# Swapping nanobody side chains against a Stappiaceae DUF2190 domain-containing protein

Target, a DUF2190 domain-containing protein from Stappiaceae (possibly a single domain of it): MMPLIKSYPVGAAGLKGKHIAKVSGGAVETATAATDTTLGLIAGFDADAGQMGDVILSGIGPVVAGGDIDFGDKLMADAQGRAVKLVPVPGSTVAIVGTALRDAAEGDIFDMHVSLSLLSTPA

Starting nanobody (both chains are numbered sequentially): QVQLVESGGGLVQAEGSLRLSCLVSGDLFRYFTKGWYRQAPGKQREFVARINDRGRIYYADSVRGRFTISKDNSKKTLYLQMGSLQPEDTAVYYCRLRGYADYWGQGTQVTVSS

The predicted pose of the binder on its target:
Amino acid sequence: MMPLIKSYPVGAAGLKGKHIAKVSGGAVETATAATDTTLGLIAGFDADAGQMGDVILSGIGPVVAGGDIDFGDKLMADAQGRAVKLVPVPGSTVAIVGTALRDAAEGDIFDMHVSLSLLSTPA
Amino acid sequence: QVQLVESGGGLVQAEGSLRLSCLVSGDLFRYFTKGWYRQAPGKQREFVARINDRGRIYYADSVRGRFTISKDNSKKTLYLQMGSLQPEDTAVYYCRLRGYADYWGQGTQVTVSS
């Protein structure tokens, strides 16, 4: 099984490989919040504004952990575009980017299953 | 705001025991993975133990069999029961919650004398 990967123009903030991608206008950038409109997982390599960057839209890919991750955790973006365990955010709709496929410690690169959805939490 | 307050540290003789507590403010305690970390002088902060929202528990190899992590969701408190303490366990112990933000306590000193 191969991941679904598509290329997009890179926005002003750039793309960090193995981080979570957000939509930014007609382009993609590294996510900076769980409330960003998440597109998927940035494949492979960093990319600068004006380049094209690859995003995994579905399937399995490596991501940087932003904290302790347990197998089966649902994942969301942190302020640096890393994957962290989903925790409800009062009064917000957050993007669920997928599911952890193994345990990981902060800073580790681990596989996740990219599966985009939303969680809305009342205030 | 989430606030974390550790307590229970102190001076103890080798082979002794201590129980650390971490009281957490806020209604979302149950959803976080909760953990203990420690930092000895001149060393990097290291993982000790964690318990997730589903009750799964992980220990660092250096503490397995000697330390027990637990939680009480109704009291919003995370515990670390430390037994068979050795001088190598001397460190500042921190509790942590990680989610949409990273929350750390101020730390509590544990000193194990021989």
């Amino acid at each position: 099984m191969m991941p679904l990967i598509k290329s997009y123009p890179v926005g002003a903030a750039g793309l960090k490989g193995k981080h979570i991608a957000k939509v930014s206008g007609g382009a993609v950038e590294t996510a900076t919040a769980a409330t960003d409109t998440t597109l998927g997982l940035i494949a492979g390599f960093d990319a600068d504004a004006g380049q094209m960057g690859d995003v995994i839209l579905s399937g399995i890919g490596p991501v940087v952990a932003g904290g302790d991750i347990d197998f089966g955790d649902k994942l969301m973006a942190d302020a640096q575009g890393r994957a962290v365990k989903l925790v409800p955010v009062p009064g917000s709709t957050v993007a669920i980017v997928g599911t952890a496929l193994r345990d990981a410690a902060e800073g580790d690169i681990f596989d996740m299953h990219v599966s985009l959805s939303l969680l809305s939490t009342p205030a | 705001q989430v606030q974390l307050v550790e307590s229970g540290g102190g001076l103890v003789q080798a082979e002794g025991s201590l129980r650390l507590s971490c009281l957490v403010s806020g209604d979302l305690f149950r959803y976080f993975t909760k953990g203990w970390y420690r930092q000895a002088p001149g060393k990097q902060r290291e993982f000790v133990a964690r318990i997730n929202d589903r009750g799964r528990i992980y220990y660092a190899d250096s503490v397995r069999g000697r330390f027990t992590i637990s939680k009480d969701n109704s009291k919003k408190t995370l515990y670390l029961q430390m037994g068979s303490l050795q001088p190598e366990d001397t460190a500042v112990y921190y509790c942590r919650l990680r989610g949409y933000a990273d929350y750390w306590g101020q730390g509590t000193q544990v000193t194990v004398s021989s």

All structures and binding outcomes here are computed predictions, with no experiment behind them.

## Design 1: Phe32 to Leu, Tyr58 to Asp

The binder gets leucine in place of Phe32, which rests against target Val87 from CDR1, and aspartate in place of Tyr58, which hydrogen-bonds to target Asp70 and Asp103 from CDR2. The change is predicted to hurt binding, and no reliable pose emerges. Asp58 would face like charges, though the smaller Leu32 may also contribute.

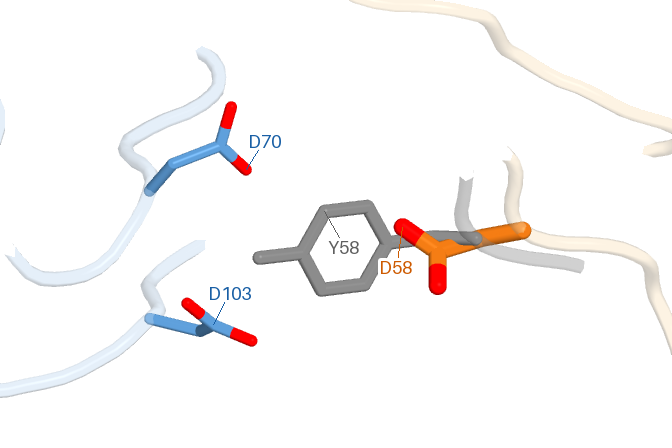
Aspartate in place of Tyr58 near target Asp70 and Asp103, with the old side chain gray, the new one orange and target residues blue. Here and below, any dashes link polar atoms that lie close in one sampled model; the text counts only contacts that most of the models share.

## Design 2: Tyr31 to Thr, Gly99 to Arg

Threonine goes in place of Tyr31, which leans on target Pro88, and arginine in place of CDR3's Gly99, which grazes target Met76, Val84, Lys85 and Val87. Predicted binding worsens, and the binder's placement is uncertain. Losing the ring could matter, as could forcing a long cation beside target Lys85.

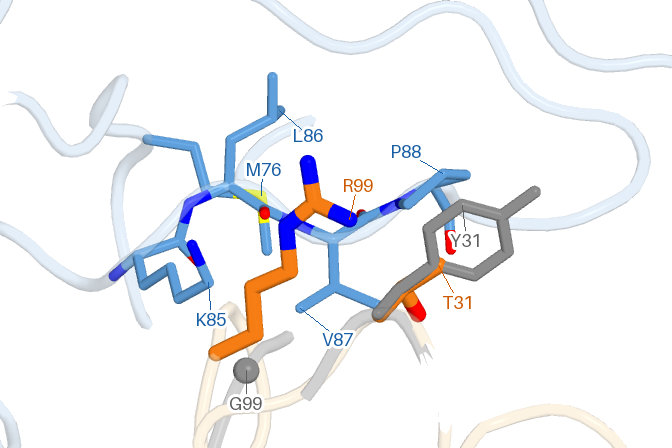
Arg99 and Thr31, overlaid on the parent's pose, with target Met76, Lys85, Val87 and Pro88.

## Design 3: Leu28 to Ser, Asn52 to Gln

This design has serine in place of Leu28, a CDR1 contact for target Pro90, and glutamine in place of Asn52, a CDR2 hydrogen-bond partner of target Asp70. It is expected to bind more weakly, with no dependable pose. Serine offers less nonpolar surface, and glutamine may overreach its partner.

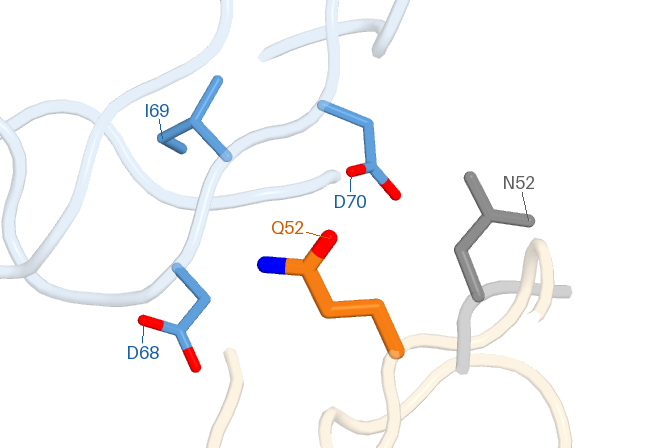
Glutamine in place of Asn52, with target Asp68, Ile69 and Asp70.

## Design 4: Asn52 to Ser, Arg98 to Gly

Serine in place of Asn52 accompanies glycine in place of Arg98. This CDR3 arginine hydrogen-bonds to the backbone of target Gly66 and pairs with target Asp78, but lies near the like-charged target Arg82. With both swaps, predicted binding falls and the docking is unresolved. Shortening both residues may leave too little contact.

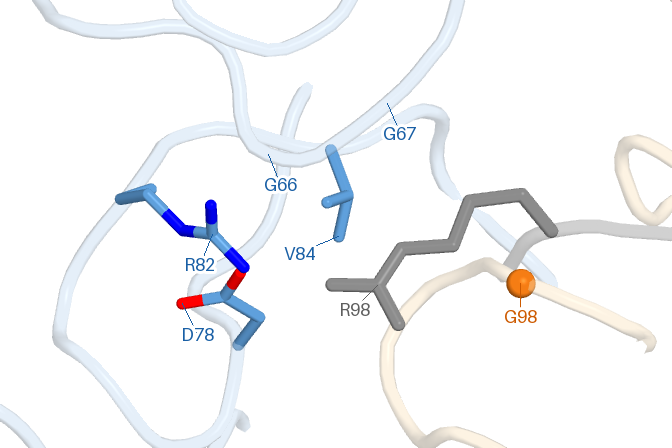
Glycine in place of Arg98, with target Gly66, Asp78 and Arg82.

## Design 5: Tyr58 to Glu, Gly99 to Pro

Glutamate goes in place of Tyr58, the partner of target Asp70 and Asp103, and proline in place of the lightly contacting Gly99. The pair renders the binder less potent at binding in the prediction, which yields no trustworthy complex. Charge repulsion at 58 and a constrained CDR3 backbone are both plausible causes.

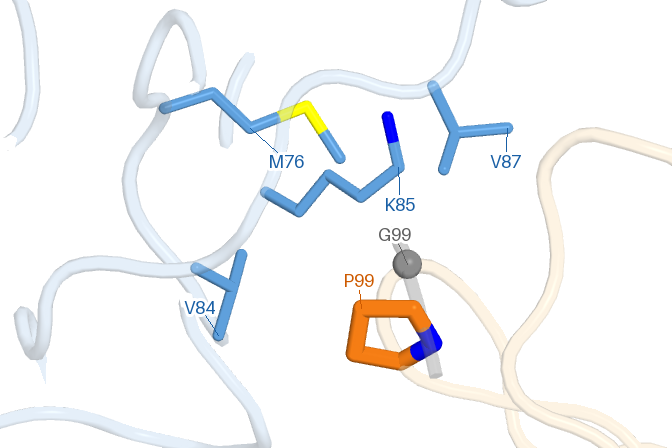
Proline in place of Gly99, with target Met76, Val84, Lys85 and Val87.

## Design 6: Arg54 to Leu, Tyr58 to His

Here histidine in place of Tyr58 joins leucine in place of Arg54, a CDR2 residue that forms a salt bridge with target Asp73 near target Lys85. The binder ends up binding worse in the model, its orientation unclear. Leucine cannot keep the salt bridge, and histidine may fall short of tyrosine's partners.

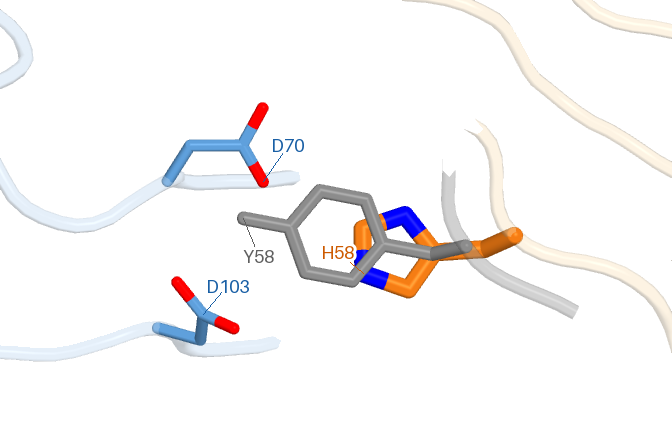
Histidine in place of Tyr58, with target Asp70 and Asp103.

## Design 7: Asp53 to Thr, Arg98 to Tyr

Threonine goes in place of CDR2's Asp53, which pairs with target Lys85 close to target Asp73, and tyrosine in place of Arg98, the partner of target Asp78. The change hurts predicted binding and leaves the pose in doubt. Each swap removes a charged partner, so either could be responsible.

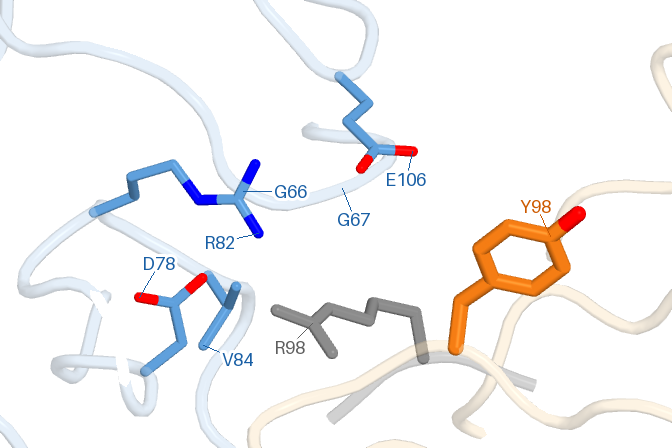
Tyrosine in place of Arg98, with target Gly66, Asp78, Arg82 and Glu106.

## Design 8: Tyr31 to Ser

The only swap is serine in place of Tyr31, whose ring lies against target Pro88. Computed binding worsens, with no convincing arrangement of the chains. A small polar residue probably cannot cover this nonpolar patch, which may also help explain design 2.

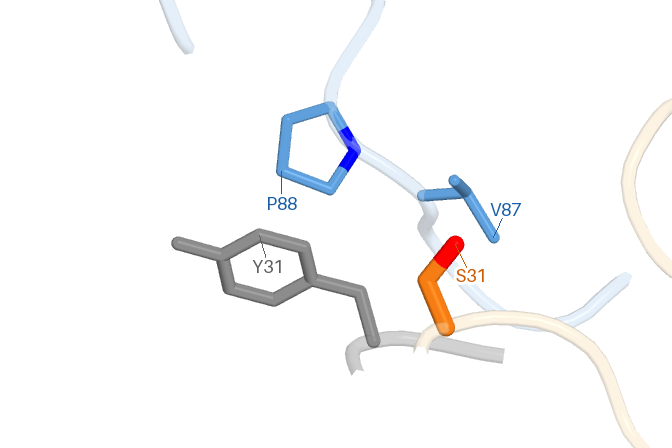
Serine in place of Tyr31, with target Val87 and Pro88.

## Design 9: Thr33 to Ser, Arg50 to Tyr

Serine goes in place of CDR1's Thr33, which brushes target Asp70 and Lys85, and tyrosine in place of CDR2's Arg50, which forms salt bridges with target Asp68 and Asp70. This binder is predicted to bind more weakly and finds no clear pose. The pairing leaves the cause open.

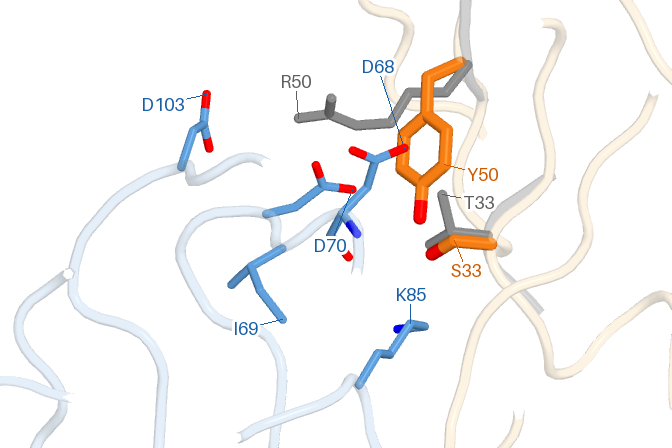
Tyr50 and Ser33, overlaid on the parent's pose, with target Asp68, Asp70 and Lys85.

## Design 10: Arg50 to Tyr

Now tyrosine goes in place of Arg50, the partner of target Asp68 and Asp70, while Thr33 stays. With this swap, predicted binding rises, and the design becomes the parent sequence.

Tyr50 lies against target Asp68 and hydrogen-bonds to it, and the pose shifts. Binder Thr33 and Asn52 gain contact with that aspartate, and Tyr31 with target Val87. Binder Leu28 leaves target Pro90, framework Tyr37 loses its hydrogen bond to target Asp68, and Asn52 stops packing against target Asp70. The benefit may come from this reseating. Design 9 differs only by Ser33, suggesting that threonine's methyl group matters here.

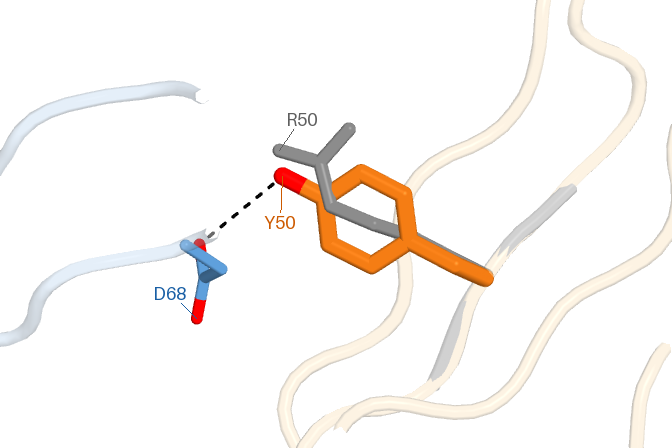
Tyrosine in place of Arg50 beside target Asp68, with the old binder overlaid on the new pose.

## Design 11: Thr33 to Tyr, Asn52 to Thr

Tyrosine goes in place of Thr33, now against target Asp68, and threonine in place of Asn52, which hydrogen-bonds to target Asp68 and Asp70. The swaps render the binder far less potent at binding in the model, and no credible pose remains. Crowding at 33 or lost hydrogen bonds at 52 could explain it.

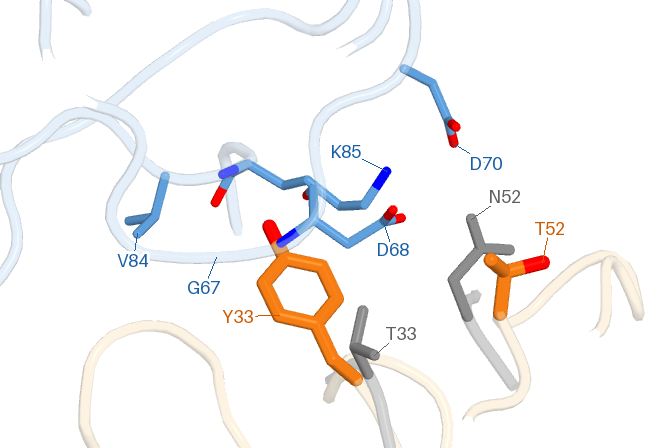
Tyr33 and Thr52, overlaid on the parent's pose, with target Asp68, Asp70 and Lys85.

## Design 12: Asp53 to Ile

Isoleucine goes in place of Asp53, which pairs with target Lys85 despite nearby target Asp70. The binder ends up with much worse predicted binding and cannot be placed reliably. The salt bridge apparently outweighs the neighboring repulsion, although isoleucine's branched shape may also fit poorly.

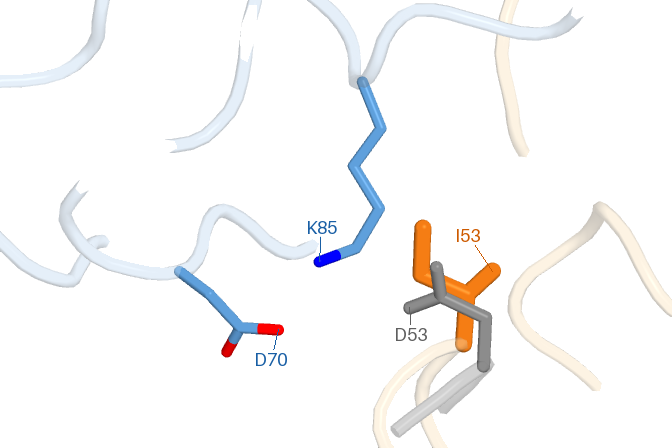
Isoleucine in place of Asp53, overlaid on the parent's pose, with target Asp70 and Lys85.

## Design 13: Thr33 to Tyr, Arg98 to Trp

Tyrosine in place of Thr33, beside target Asp68, comes with tryptophan in place of Arg98, beside target Gly66 and Asp78. The change is predicted to hurt binding badly, and the complex is poorly defined. One or both rings may be too bulky.

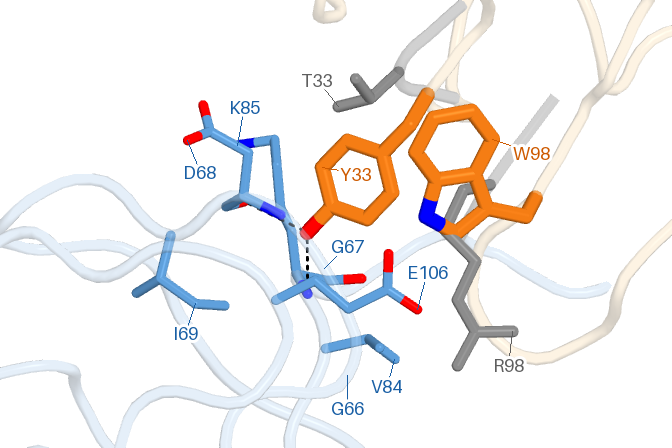
Trp98 and Tyr33, with target Gly66, Gly67, Asp68 and Glu106.

## Design 14: Tyr50 to Arg, Arg98 to Leu

Arginine returns in place of Tyr50, which hydrogen-bonds to target Asp68. Leucine goes in place of Arg98, which still engages target Gly66 and Asp78 near target Arg82. Predicted binding improves greatly, making this the parent sequence.

Arg50 forms a salt bridge with target Asp68, and binder Asn52 trades its hydrogen bond to that residue for packing. Leu98 settles against target Gly67 and Glu106. This sequence differs from the start only by Leu98, so leucine accounts for the gain over the start. It probably fits snugly while avoiding repulsion from target Arg82. Glycine, tyrosine and tryptophan also remove that charge, but their sizes or companion swaps may have masked any benefit.

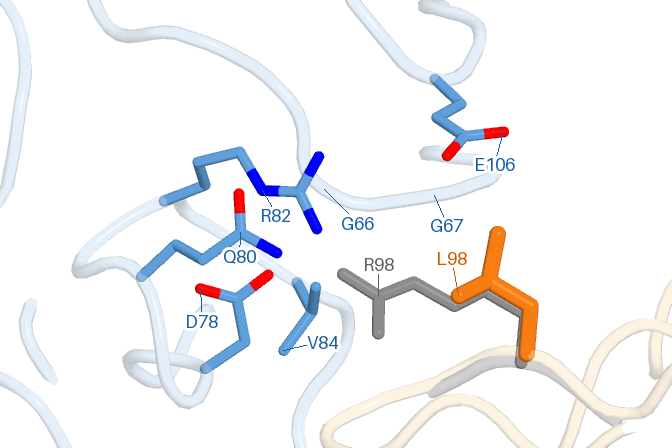
Leucine in place of Arg98, with target Gly67, Asp78, Arg82 and Glu106.

## Design 15: Thr33 to Tyr

Tyrosine alone goes in place of Thr33, which now hydrogen-bonds to target Asp68. Following the swap, the binder is expected to bind far more weakly. Tyr33 still touches the aspartate, but the hydrogen bond is gone. The site seems to suit a compact residue, and this swap may also underlie the losses in designs 11 and 13.

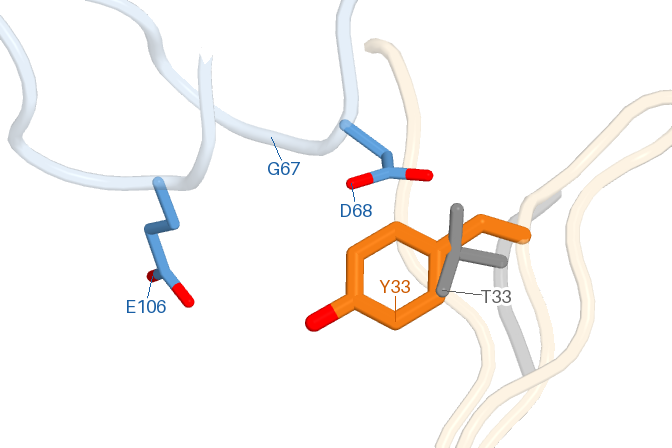
Tyrosine in place of Thr33, with target Gly67, Asp68 and Glu106.

## Design 16: Asn52 to Thr, Arg56 to Lys

Threonine goes in place of Asn52, which rests on target Asp68, and lysine in place of CDR2's Arg56, which forms salt bridges with target Asp70 and Asp103. With both in place, modelled binding rises, and this becomes the parent sequence. The new residues keep the same partners, so the contacts do not explain the gain, and neither swap can be credited alone.

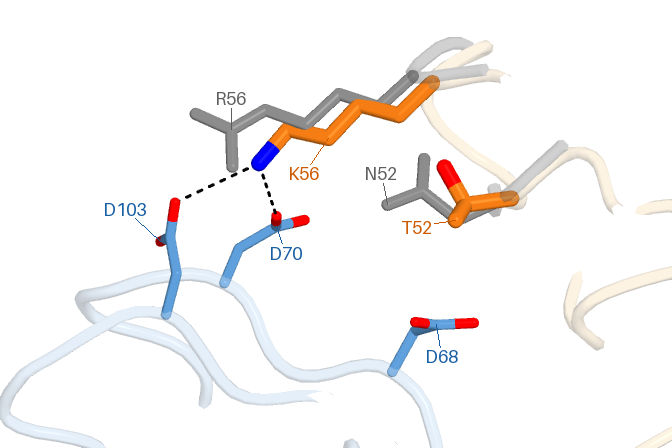
Lys56 and Thr52, with target Asp68, Asp70 and Asp103.

## Design 17: Thr52 to Tyr, Tyr100 to Asp

Tyrosine goes in place of Thr52, against target Asp68, and aspartate in place of CDR3's Tyr100, which covers target Met76, Val87 and Val89. The pair renders the binder much less potent at binding by prediction, with no settled pose. A charge suits that nonpolar patch poorly, and Tyr52 may add crowding.

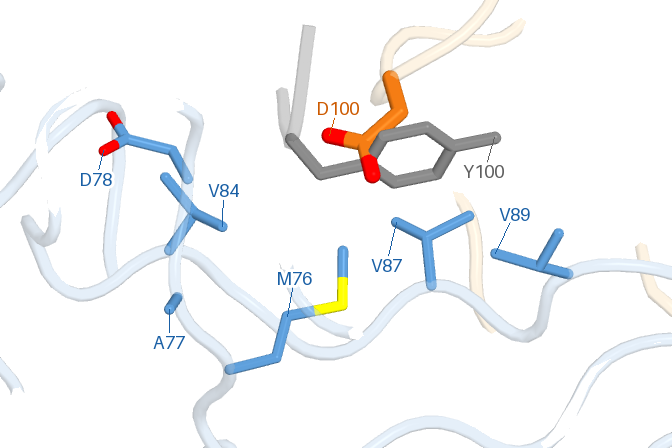
Aspartate in place of Tyr100, with target Met76, Val87 and Val89.

## Design 18: Phe32 to Gly, Asp53 to Asn

Glycine goes in place of Phe32, which contacts target Val87, and asparagine in place of Asp53, the partner of target Lys85. The binder ends up binding far worse in the calculation, its position uncertain. Glycine removes the ring and asparagine the charge, and either loss could suffice.

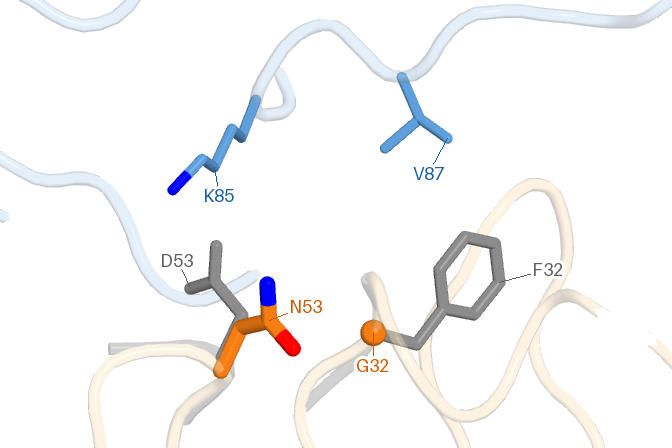
Asn53 and Gly32, overlaid on the parent's pose, with target Lys85 and Val87.

## Design 19: Arg54 to Trp, Tyr100 to Lys

Tryptophan goes in place of Arg54, now paired with target Asp70 and Asp73, and lysine in place of Tyr100, on target Met76, Val87 and Val89. The change sharply hurts predicted binding, and no reliable docking is found. Each swap plausibly mismatches its site, offering a ring to acids and a charge to nonpolar residues.

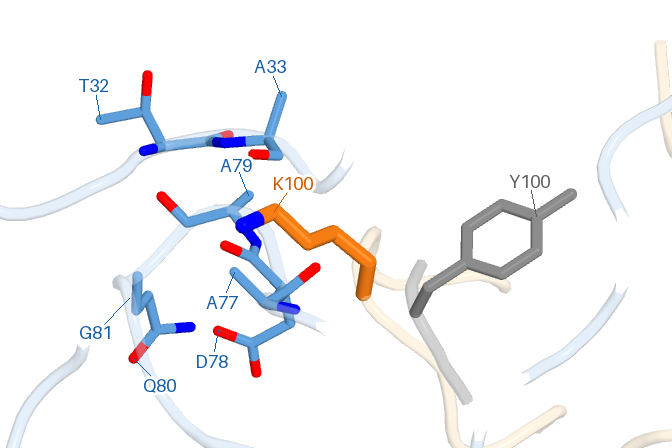
Lysine in place of Tyr100, overlaid on the parent's pose, with target Ala77, Asp78, Ala79 and Gln80.

## What this target wants from a binder

The best sequence is design 16, which carries Thr52, Lys56 and Leu98 and is predicted, with a confidently modelled interface, to bind far better than the start: QVQLVESGGGLVQAEGSLRLSCLVSGDLFRYFTKGWYRQAPGKQREFVARITDRGKIYYADSVRGRFTISKDNSKKTLYLQMGSLQPEDTAVYYCRLLGYADYWGQGTQVTVSS

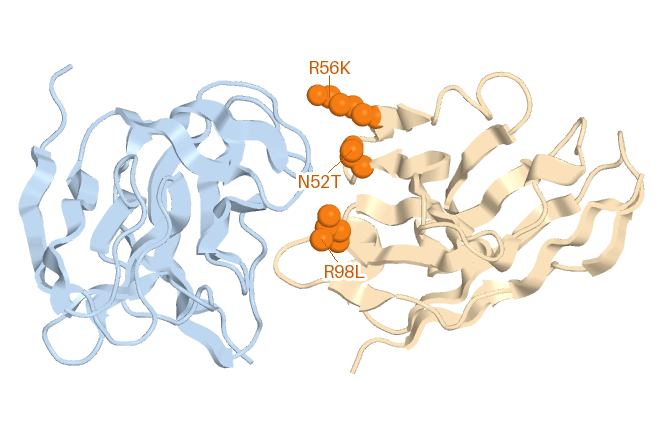
The final complex, with the target pale blue, the binder pale orange and side chains that differ from the start as orange spheres.

The predictions favor a binder that meets the target's acidic patch with positive and small polar side chains. Binder Arg50 pairs with target Asp68, Arg54 with target Asp70 and Asp73, Lys56 with target Asp70 and Asp103, and Arg96, never varied, with target Glu106. Binder Thr33 and Thr52 also meet target Asp68, while Asp53 supplies the negative partner for target Lys85. Tyrosine at 50 outperforms arginine alongside Arg98, but is untested with Leu98.

On the nonpolar surface, the models favor keeping aromatic rings: binder Tyr31 and Phe32 on target Val87, and Tyr100 on target Met76, Val87 and Val89. At binder position 98 they prefer a medium-sized nonpolar leucine, even at the cost of a salt bridge.

The clearest predicted penalties come from serine at binder position 31, serine or tyrosine at 33, and isoleucine at 53. Acids at 58, charges at 100, nonpolar residues at 54 and replacements for Gly99 also look unfavorable, though that evidence comes only from paired swaps.